Biochemist: The target is small ribosomal subunit protein uS17 from Acaryochloris marina.

Target sequence: MAIKERIGVVVSDKMDKTVVVAVSNRVPHKKYGKIVGQTRRYKAHDEENACHVGDRVRIRESRPLSRTKRWAVTDVLVAANRP

Starting minibinder: DDEFYRFLVERAGEMMQQMEDDEDYEEMLEILDDIIRFLERQDQRDAVGRESLATIRQYRRDVAARLRRRRQ

The predicted pose of the binder on its target:
């Protein structure tokens, strides 16, 4: 079975070796039926603490590292502008 | 970076629509705190940055209040 991948933007980088990645898609709203933006949060492992808020990253499904951390960062696709 | 600040606010608002259990609320508080810290590090002369910070702080207050009501 293929390993699932997602592309998103880092929205939290305060945790040691962990980032939260926001992944967006467009879905019908359950109640109103119109198309709305839906954004899900994924905790992803970042072994080197290399990702920062604003980076566009690829994450890949991995074995559970904790109850909520089942993903790992595989690539930083676009690094955020930094001073 | 004004566009990125607006992007963060919009994504935070969308993520708040997806909270189901208490753990989701707790995670959202952590995310909002990180966004607040990020925005606080930015140049405070940028009006969009200041407005975004105020909005994210309001989101954090809303999430915290909703979590408290769930735990009654």

Structural biologist: All structures and binding effects here are computed estimates, presumably reasonable but not measured.

Biochemist: What does E27R do to the binder?

Structural biologist: Binder Glu27, in helix 2, forms a salt bridge with target Arg41 and lies against target Lys43. The mutant is predicted to bind more weakly and has no reliable pose. Arginine probably brings repulsion to this positive patch.

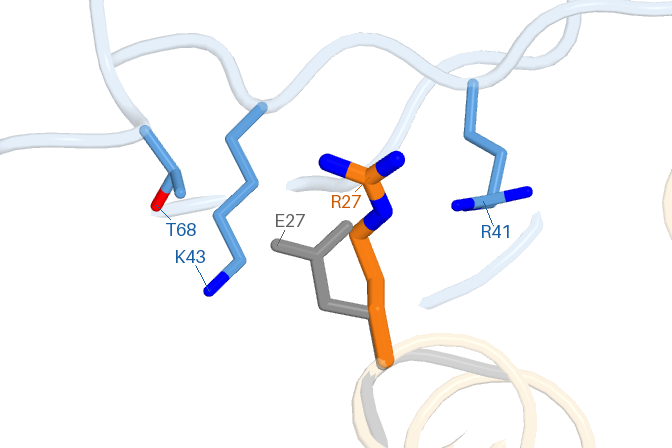
E27R overlaid on the parent's pose near target Arg41 and Lys43, with the old side chain gray, the new one orange and target residues blue. The close-ups each come from a single predicted structure, whose polar contacts are dashed; only those that persist from model to model count as bonds in the text.

Biochemist: And M28F+F38W?

Structural biologist: In helix 2, binder Met28 grazes target Arg41, while binder Phe38 rests on target Val53. The pair ranks worse. No dependable pose emerges, and although added bulk may be the trouble, neither edit can be singled out.

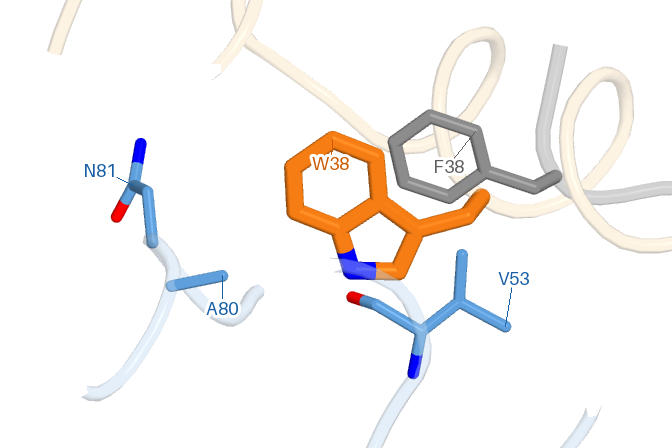
F38W beside target Val53, Ala80 and Asn81.

Biochemist: How about E27W, which replaces the glutamate facing target Arg41 and Lys43 with an aromatic ring?

Structural biologist: Predicted binding is reduced, and the binder's placement is uncertain. Since a neutral and a positive replacement both fall behind, losing the salt bridge is a plausible shared cause.

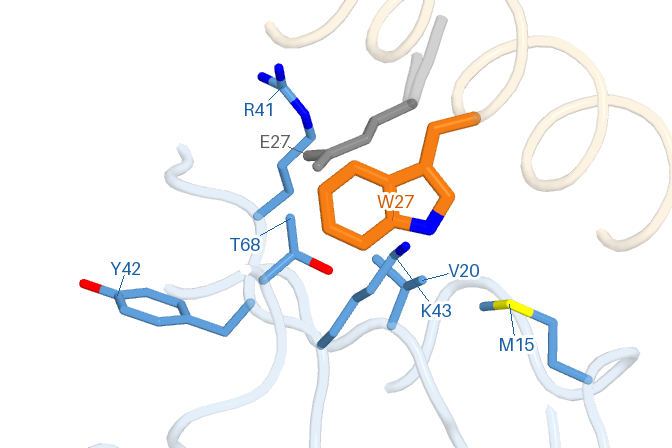
E27W overlaid on the parent's pose near target Val20, Arg41 and Lys43.

Biochemist: What happens with F4L, in helix 1?

Structural biologist: Binder Phe4 sits against Gly54 in a target strand. The mutant is predicted to bind far more tightly and becomes the parent sequence. Leucine keeps that contact, while binder Ile35 gains target Val11 and binder Phe38 gains target Ala80. Binder Ile31 leaves target Val20, and target Lys14 loses both a backbone hydrogen bond from binder Asp34 and the nearby like charge of binder Arg37. A smaller side chain may let the helices settle more comfortably.

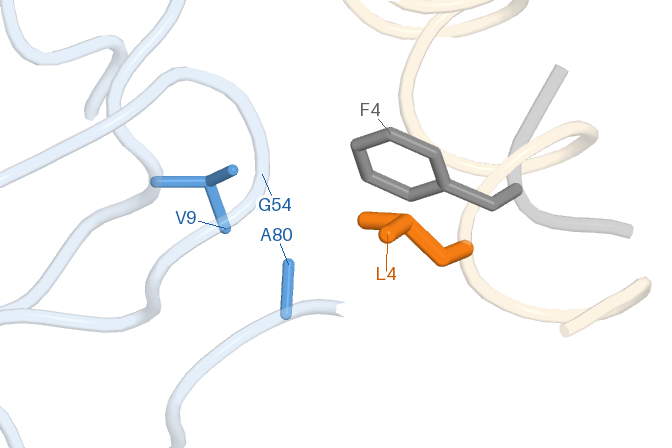
F4L with target Val9, Gly54 and Ala80.

Biochemist: And I31V?

Structural biologist: Binder Ile31, in helix 2, contacts target Val11 and Arg41. This comes out far behind in the prediction. Valine keeps target Val11 but trades Arg41 for Val20, and binder Phe38 loses target Ala80. Isoleucine's extra carbon seems to help seat the helix.

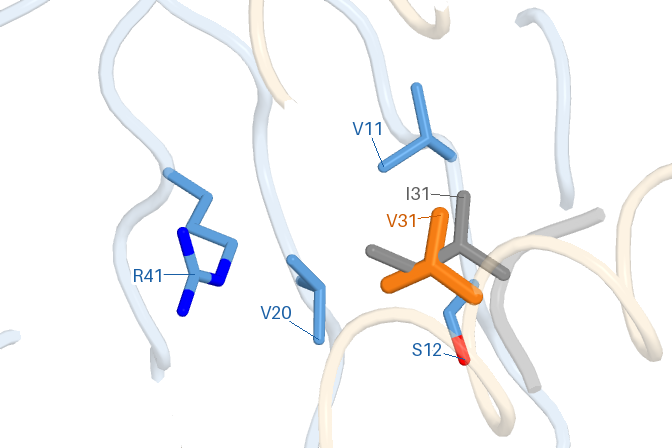
I31V among target Val11, Val20 and Arg41.

Biochemist: What about Q18H+D34S?

Structural biologist: Binder Gln18, in a loop, touches target Gln38. Binder Asp34, in helix 2, lies against target Ser12 and Lys14 and hydrogen-bonds to Ser12 and the backbone of Asp13, close to that residue's negative charge. Predicted binding is improved, and both edits enter the parent sequence. His18 has no lasting target contact, and Ser34 simply rests on target Ser12. Relieving repulsion may outweigh the lost hydrogen bonds, but the edits' contributions cannot be separated.

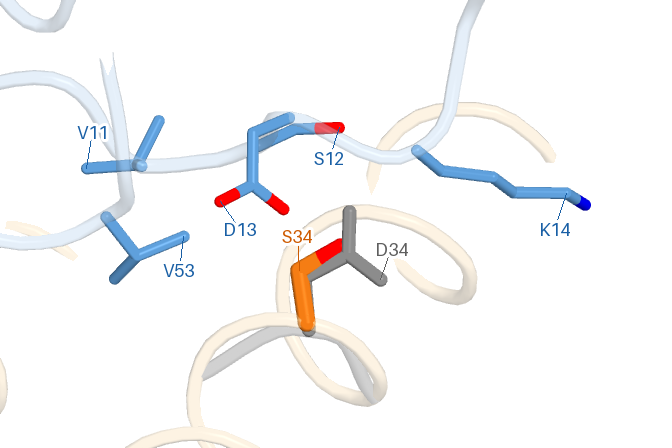
D34S near target Ser12, Asp13 and Lys14.

Biochemist: How does E30K fare?

Structural biologist: Binder Glu30, in helix 2, hydrogen-bonds to target Ser12 and leans on Lys14 in a target loop. The edit is predicted to diminish binding sharply. Lysine only brushes Lys14, which binder Arg37 now also approaches. The gathered positive charges probably cost more than a new hydrogen bond from binder Ser34 to target Ser12 returns.

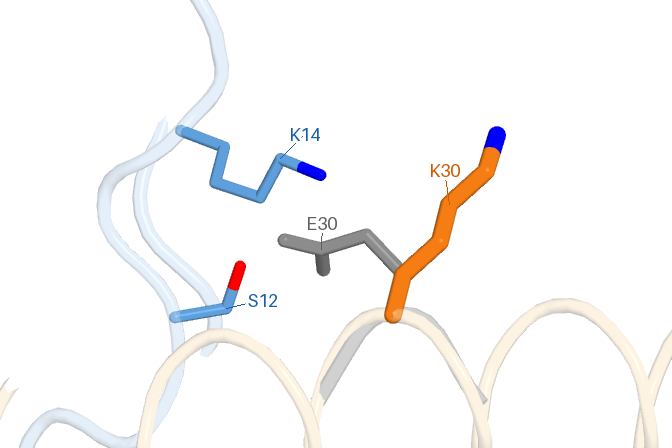
E30K beside target Ser12 and Lys14.

Biochemist: And Y5P+E30D?

Structural biologist: Binder Tyr5 has no steady target partner, while Glu30 meets target Ser12 and Lys14. This mutant ranks worse. Asp30 forms a salt bridge with Lys14 but loses the Ser12 hydrogen bond, and Pro5 gains no contact. Either the shorter acid or a proline disturbing helix 1 could be responsible.

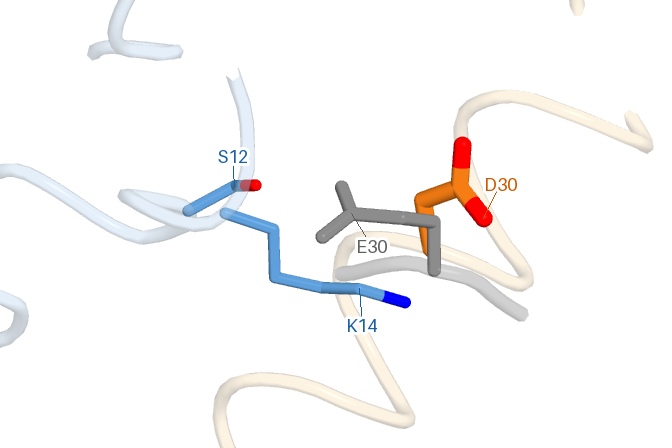
E30D with target Ser12 and Lys14.

Biochemist: What does L4F do, restoring the ring where binder Leu4 meets target Gly54?

Structural biologist: It is predicted to bind much more weakly, even though phenylalanine touches target Val9 as well as Gly54. Leucine is now preferred in two backgrounds, suggesting that fit here matters more than added contact.

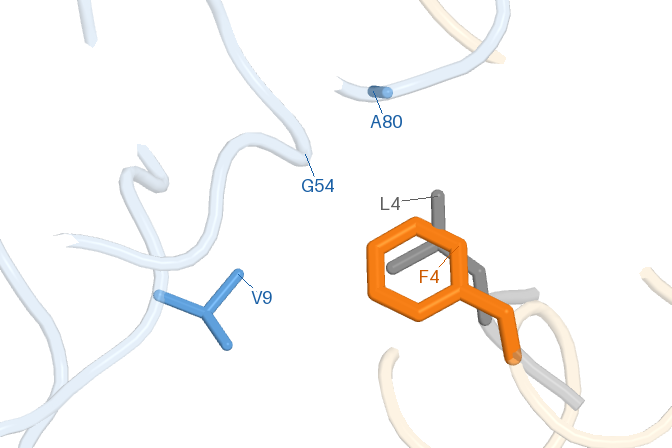
L4F near target Val9, Gly54 and Ala80.

Biochemist: And D24P?

Structural biologist: Binder Asp24, early in helix 2, makes a salt bridge to target Arg41. Predicted binding is greatly reduced, with no trustworthy pose. Proline removes the charge and constrains the backbone, and either could matter.

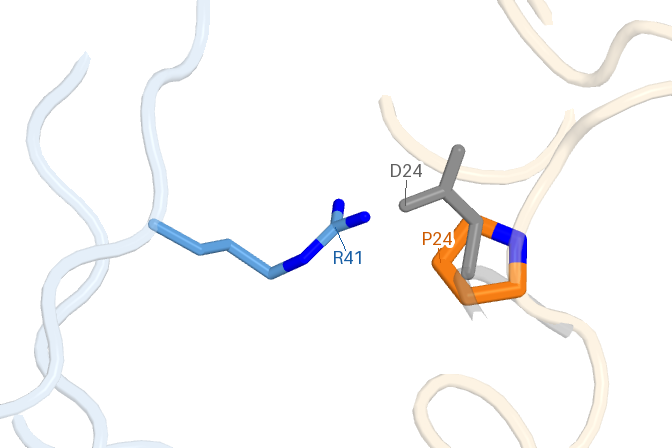
D24P beside target Arg41.

Biochemist: What about R11M?

Structural biologist: Binder Arg11, in helix 1, hydrogen-bonds to target Ser24 and Thr39 and lies along the latter. Predicted binding is essentially unchanged, so the parent sequence keeps arginine. Methionine contacts target Val9, Ala22 and Thr39. Binder Glu10 gains a salt bridge to target Arg26 and binder Glu14 settles against Thr39, while binder Ile31 loses target Arg41. The new contacts apparently offset the lost ones.

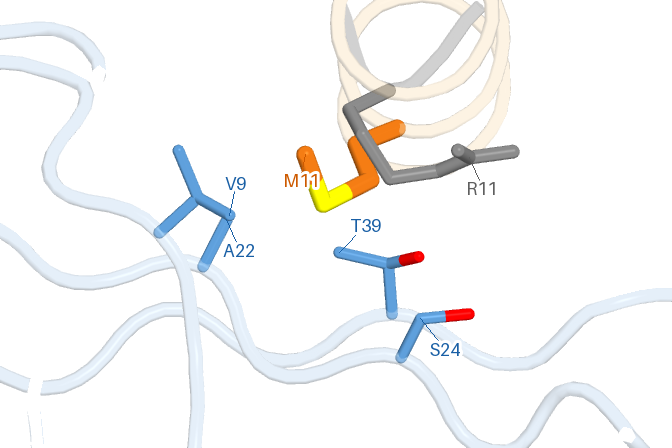
R11M among target Val9, Ala22, Ser24 and Thr39.

Biochemist: And R41L, at the binder's own Arg41?

Structural biologist: That helix 2 residue only skims target Pro83. The mutant ranks about level and is not kept. Leucine skims Pro83 too, so there is probably little to gain or lose at this edge.

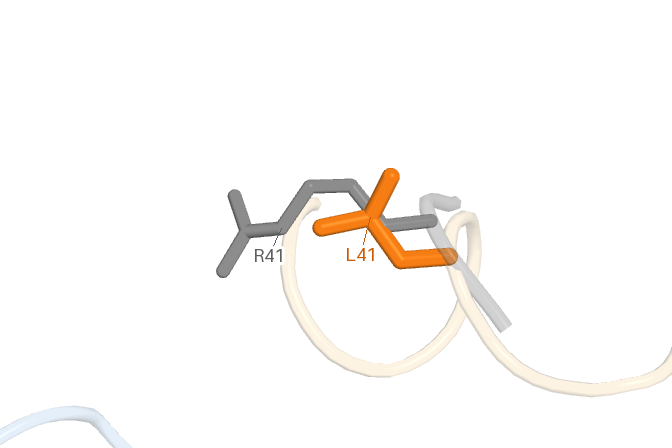
R41L on the binder, with no target residue near enough to draw.

Biochemist: What happens with R37P+R41P?

Structural biologist: These binder arginines lightly touch target Lys14 and Pro83, respectively. The pair comes out far behind in the prediction, and neither proline holds a target contact. Proline lacks the backbone hydrogen that helices use for bonding, so two of them likely distort helix 2.

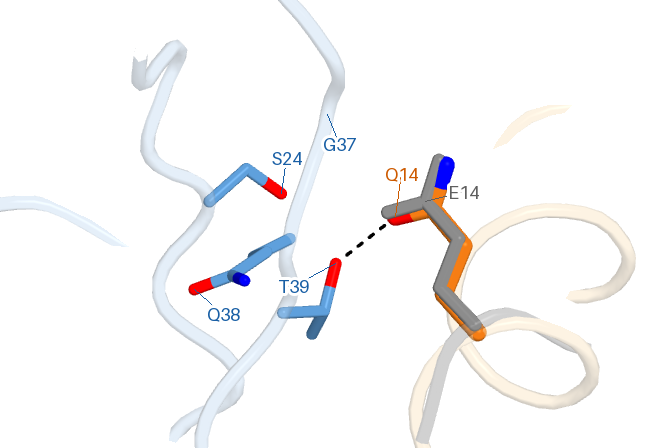
R37P+R41P with target Lys14.

Biochemist: How about E14Q?

Structural biologist: Binder Glu14, in helix 1, hydrogen-bonds to target Thr39. The mutant ranks far worse. Glutamine keeps that bond, and the backbone of binder Met15 gains one to target Arg41, but binder Arg11 loses its bond to Thr39. The acid may help position Arg11, though the contacts hardly explain so large a drop.

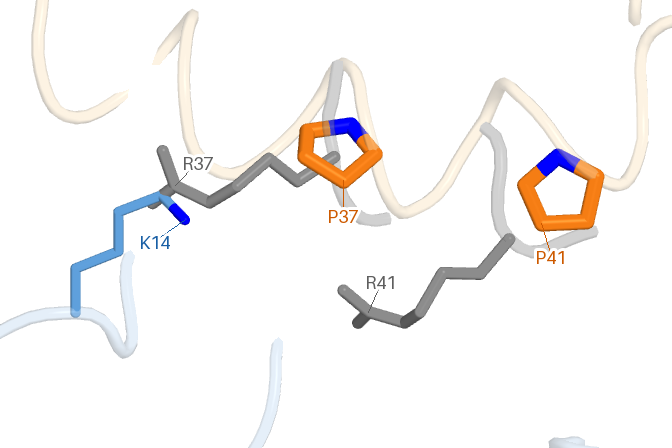
E14Q near target Gly37, Gln38 and Thr39.

Biochemist: And F7M?

Structural biologist: Binder Phe7, in helix 1, rests on target Val9. The edit is predicted to boost binding and joins the parent sequence. Methionine keeps Val9 and reaches target Arg56, while binder Leu8 now meets Val9 too. A flexible chain probably follows this strand surface better than a rigid ring.

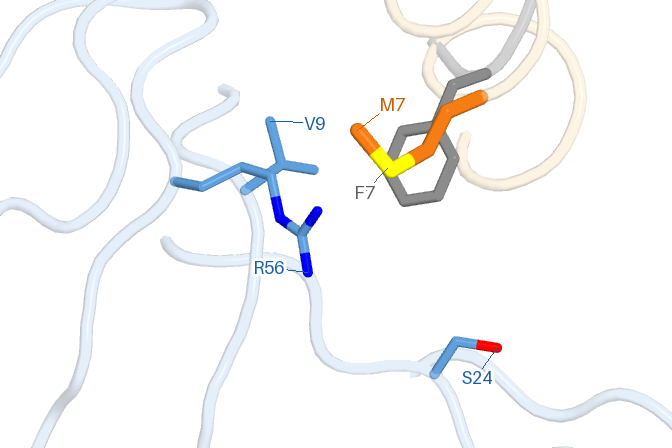
F7M with target Val9, Ser24 and Arg56.

Biochemist: What does R11T do, with binder Arg11 now lying against target Ser24 and Thr39?

Structural biologist: It is predicted to bind far more weakly. Threonine scarcely reaches target Val11, Ala22 and Thr39. Binder Met15, Ile31 and Ile35 also lose target Ala22, Arg41 and Val11, respectively, so a short, branched residue seems to loosen both helices' grip.

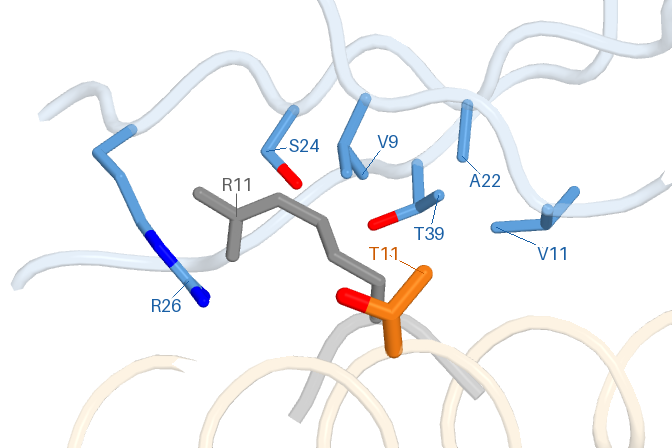
R11T among target Val11, Ala22 and Thr39.

Biochemist: And R11E, at that same contact with target Ser24 and Thr39?

Structural biologist: Predicted binding is strongly reduced. Glutamate touches and hydrogen-bonds to Thr39 but loses Ser24, while binder Arg41 settles on target Pro83. Since methionine is tolerated in the earlier background, the position may need a long aliphatic stretch more than a positive charge.

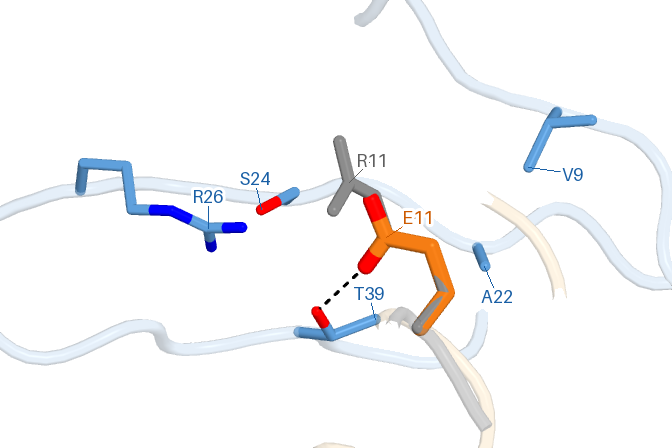
R11E near target Ser24, Arg26 and Thr39.

Biochemist: How does E10W+E30T fare?

Structural biologist: Binder Glu10, in helix 1, has no regular target contact, while Glu30 engages target Ser12 and Lys14. The mutant ranks far worse and cannot be placed with confidence. Losing Glu30's reach would fit the other mutants there, but the tryptophan may contribute.

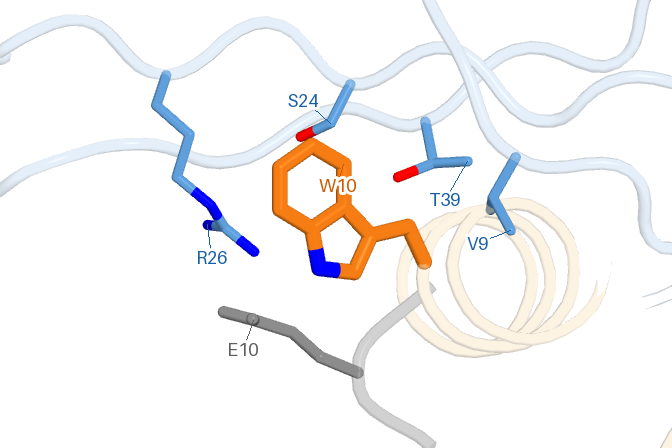
E10W overlaid on the parent's pose near target Val9, Ser24 and Arg26.

Biochemist: And Q42D?

Structural biologist: Binder Gln42, in a loop, just grazes target Asn81 and Pro83. This comes out behind in the prediction. Aspartate makes no steady target contact, though losing such faint ones explains little.

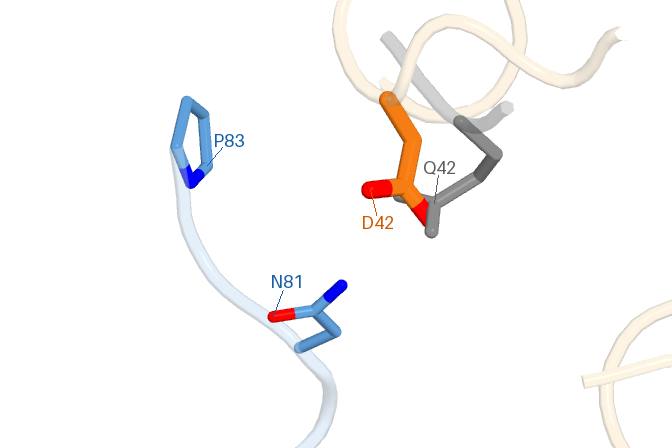
Q42D beside target Asn81 and Pro83.

Biochemist: Which design is best overall?

Structural biologist: The one carrying F4L+F7M+Q18H+D34S. It is predicted to bind far more tightly than the start, with a confidently modelled interface.

Its sequence: DDELYRMLVERAGEMMQHMEDDEDYEEMLEILDSIIRFLERQDQRDAVGRESLATIRQYRRDVAARLRRRRQ

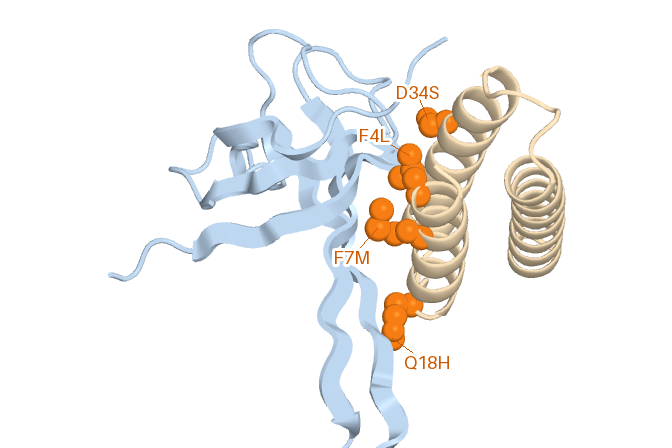
The final complex, with the target pale blue, the binder pale orange and side chains that differ from the start as orange spheres.

Biochemist: So what does this target want from a binder?

Structural biologist: The predictions favor well-fitted hydrophobic side chains across its strands. In binder helix 1, that means leucine at 4 against target Gly54 and methionine at 7 against target Val9 and Arg56, both in preference to phenylalanine. Binder Leu8 adds to the Val9 contact, binder Met15, Ile31 and Ile35 surround target Val11, and binder Phe38 covers target Val53 and Ala80. Binder position 11 does best with a long chain, arginine or methionine.

Around that core, they favor binder Asp24 and Glu27 paired with target Arg41, binder Glu30 reaching target Ser12 and Lys14, and binder Glu14 at target Thr39. A small neutral residue at binder position 34 may suit the neighborhood of target Asp13, though serine appears only together with His18. They disfavor positive charges at binder positions 27 and 30, shorter side chains at 11 and 31, glutamine at 14, and prolines in the helices.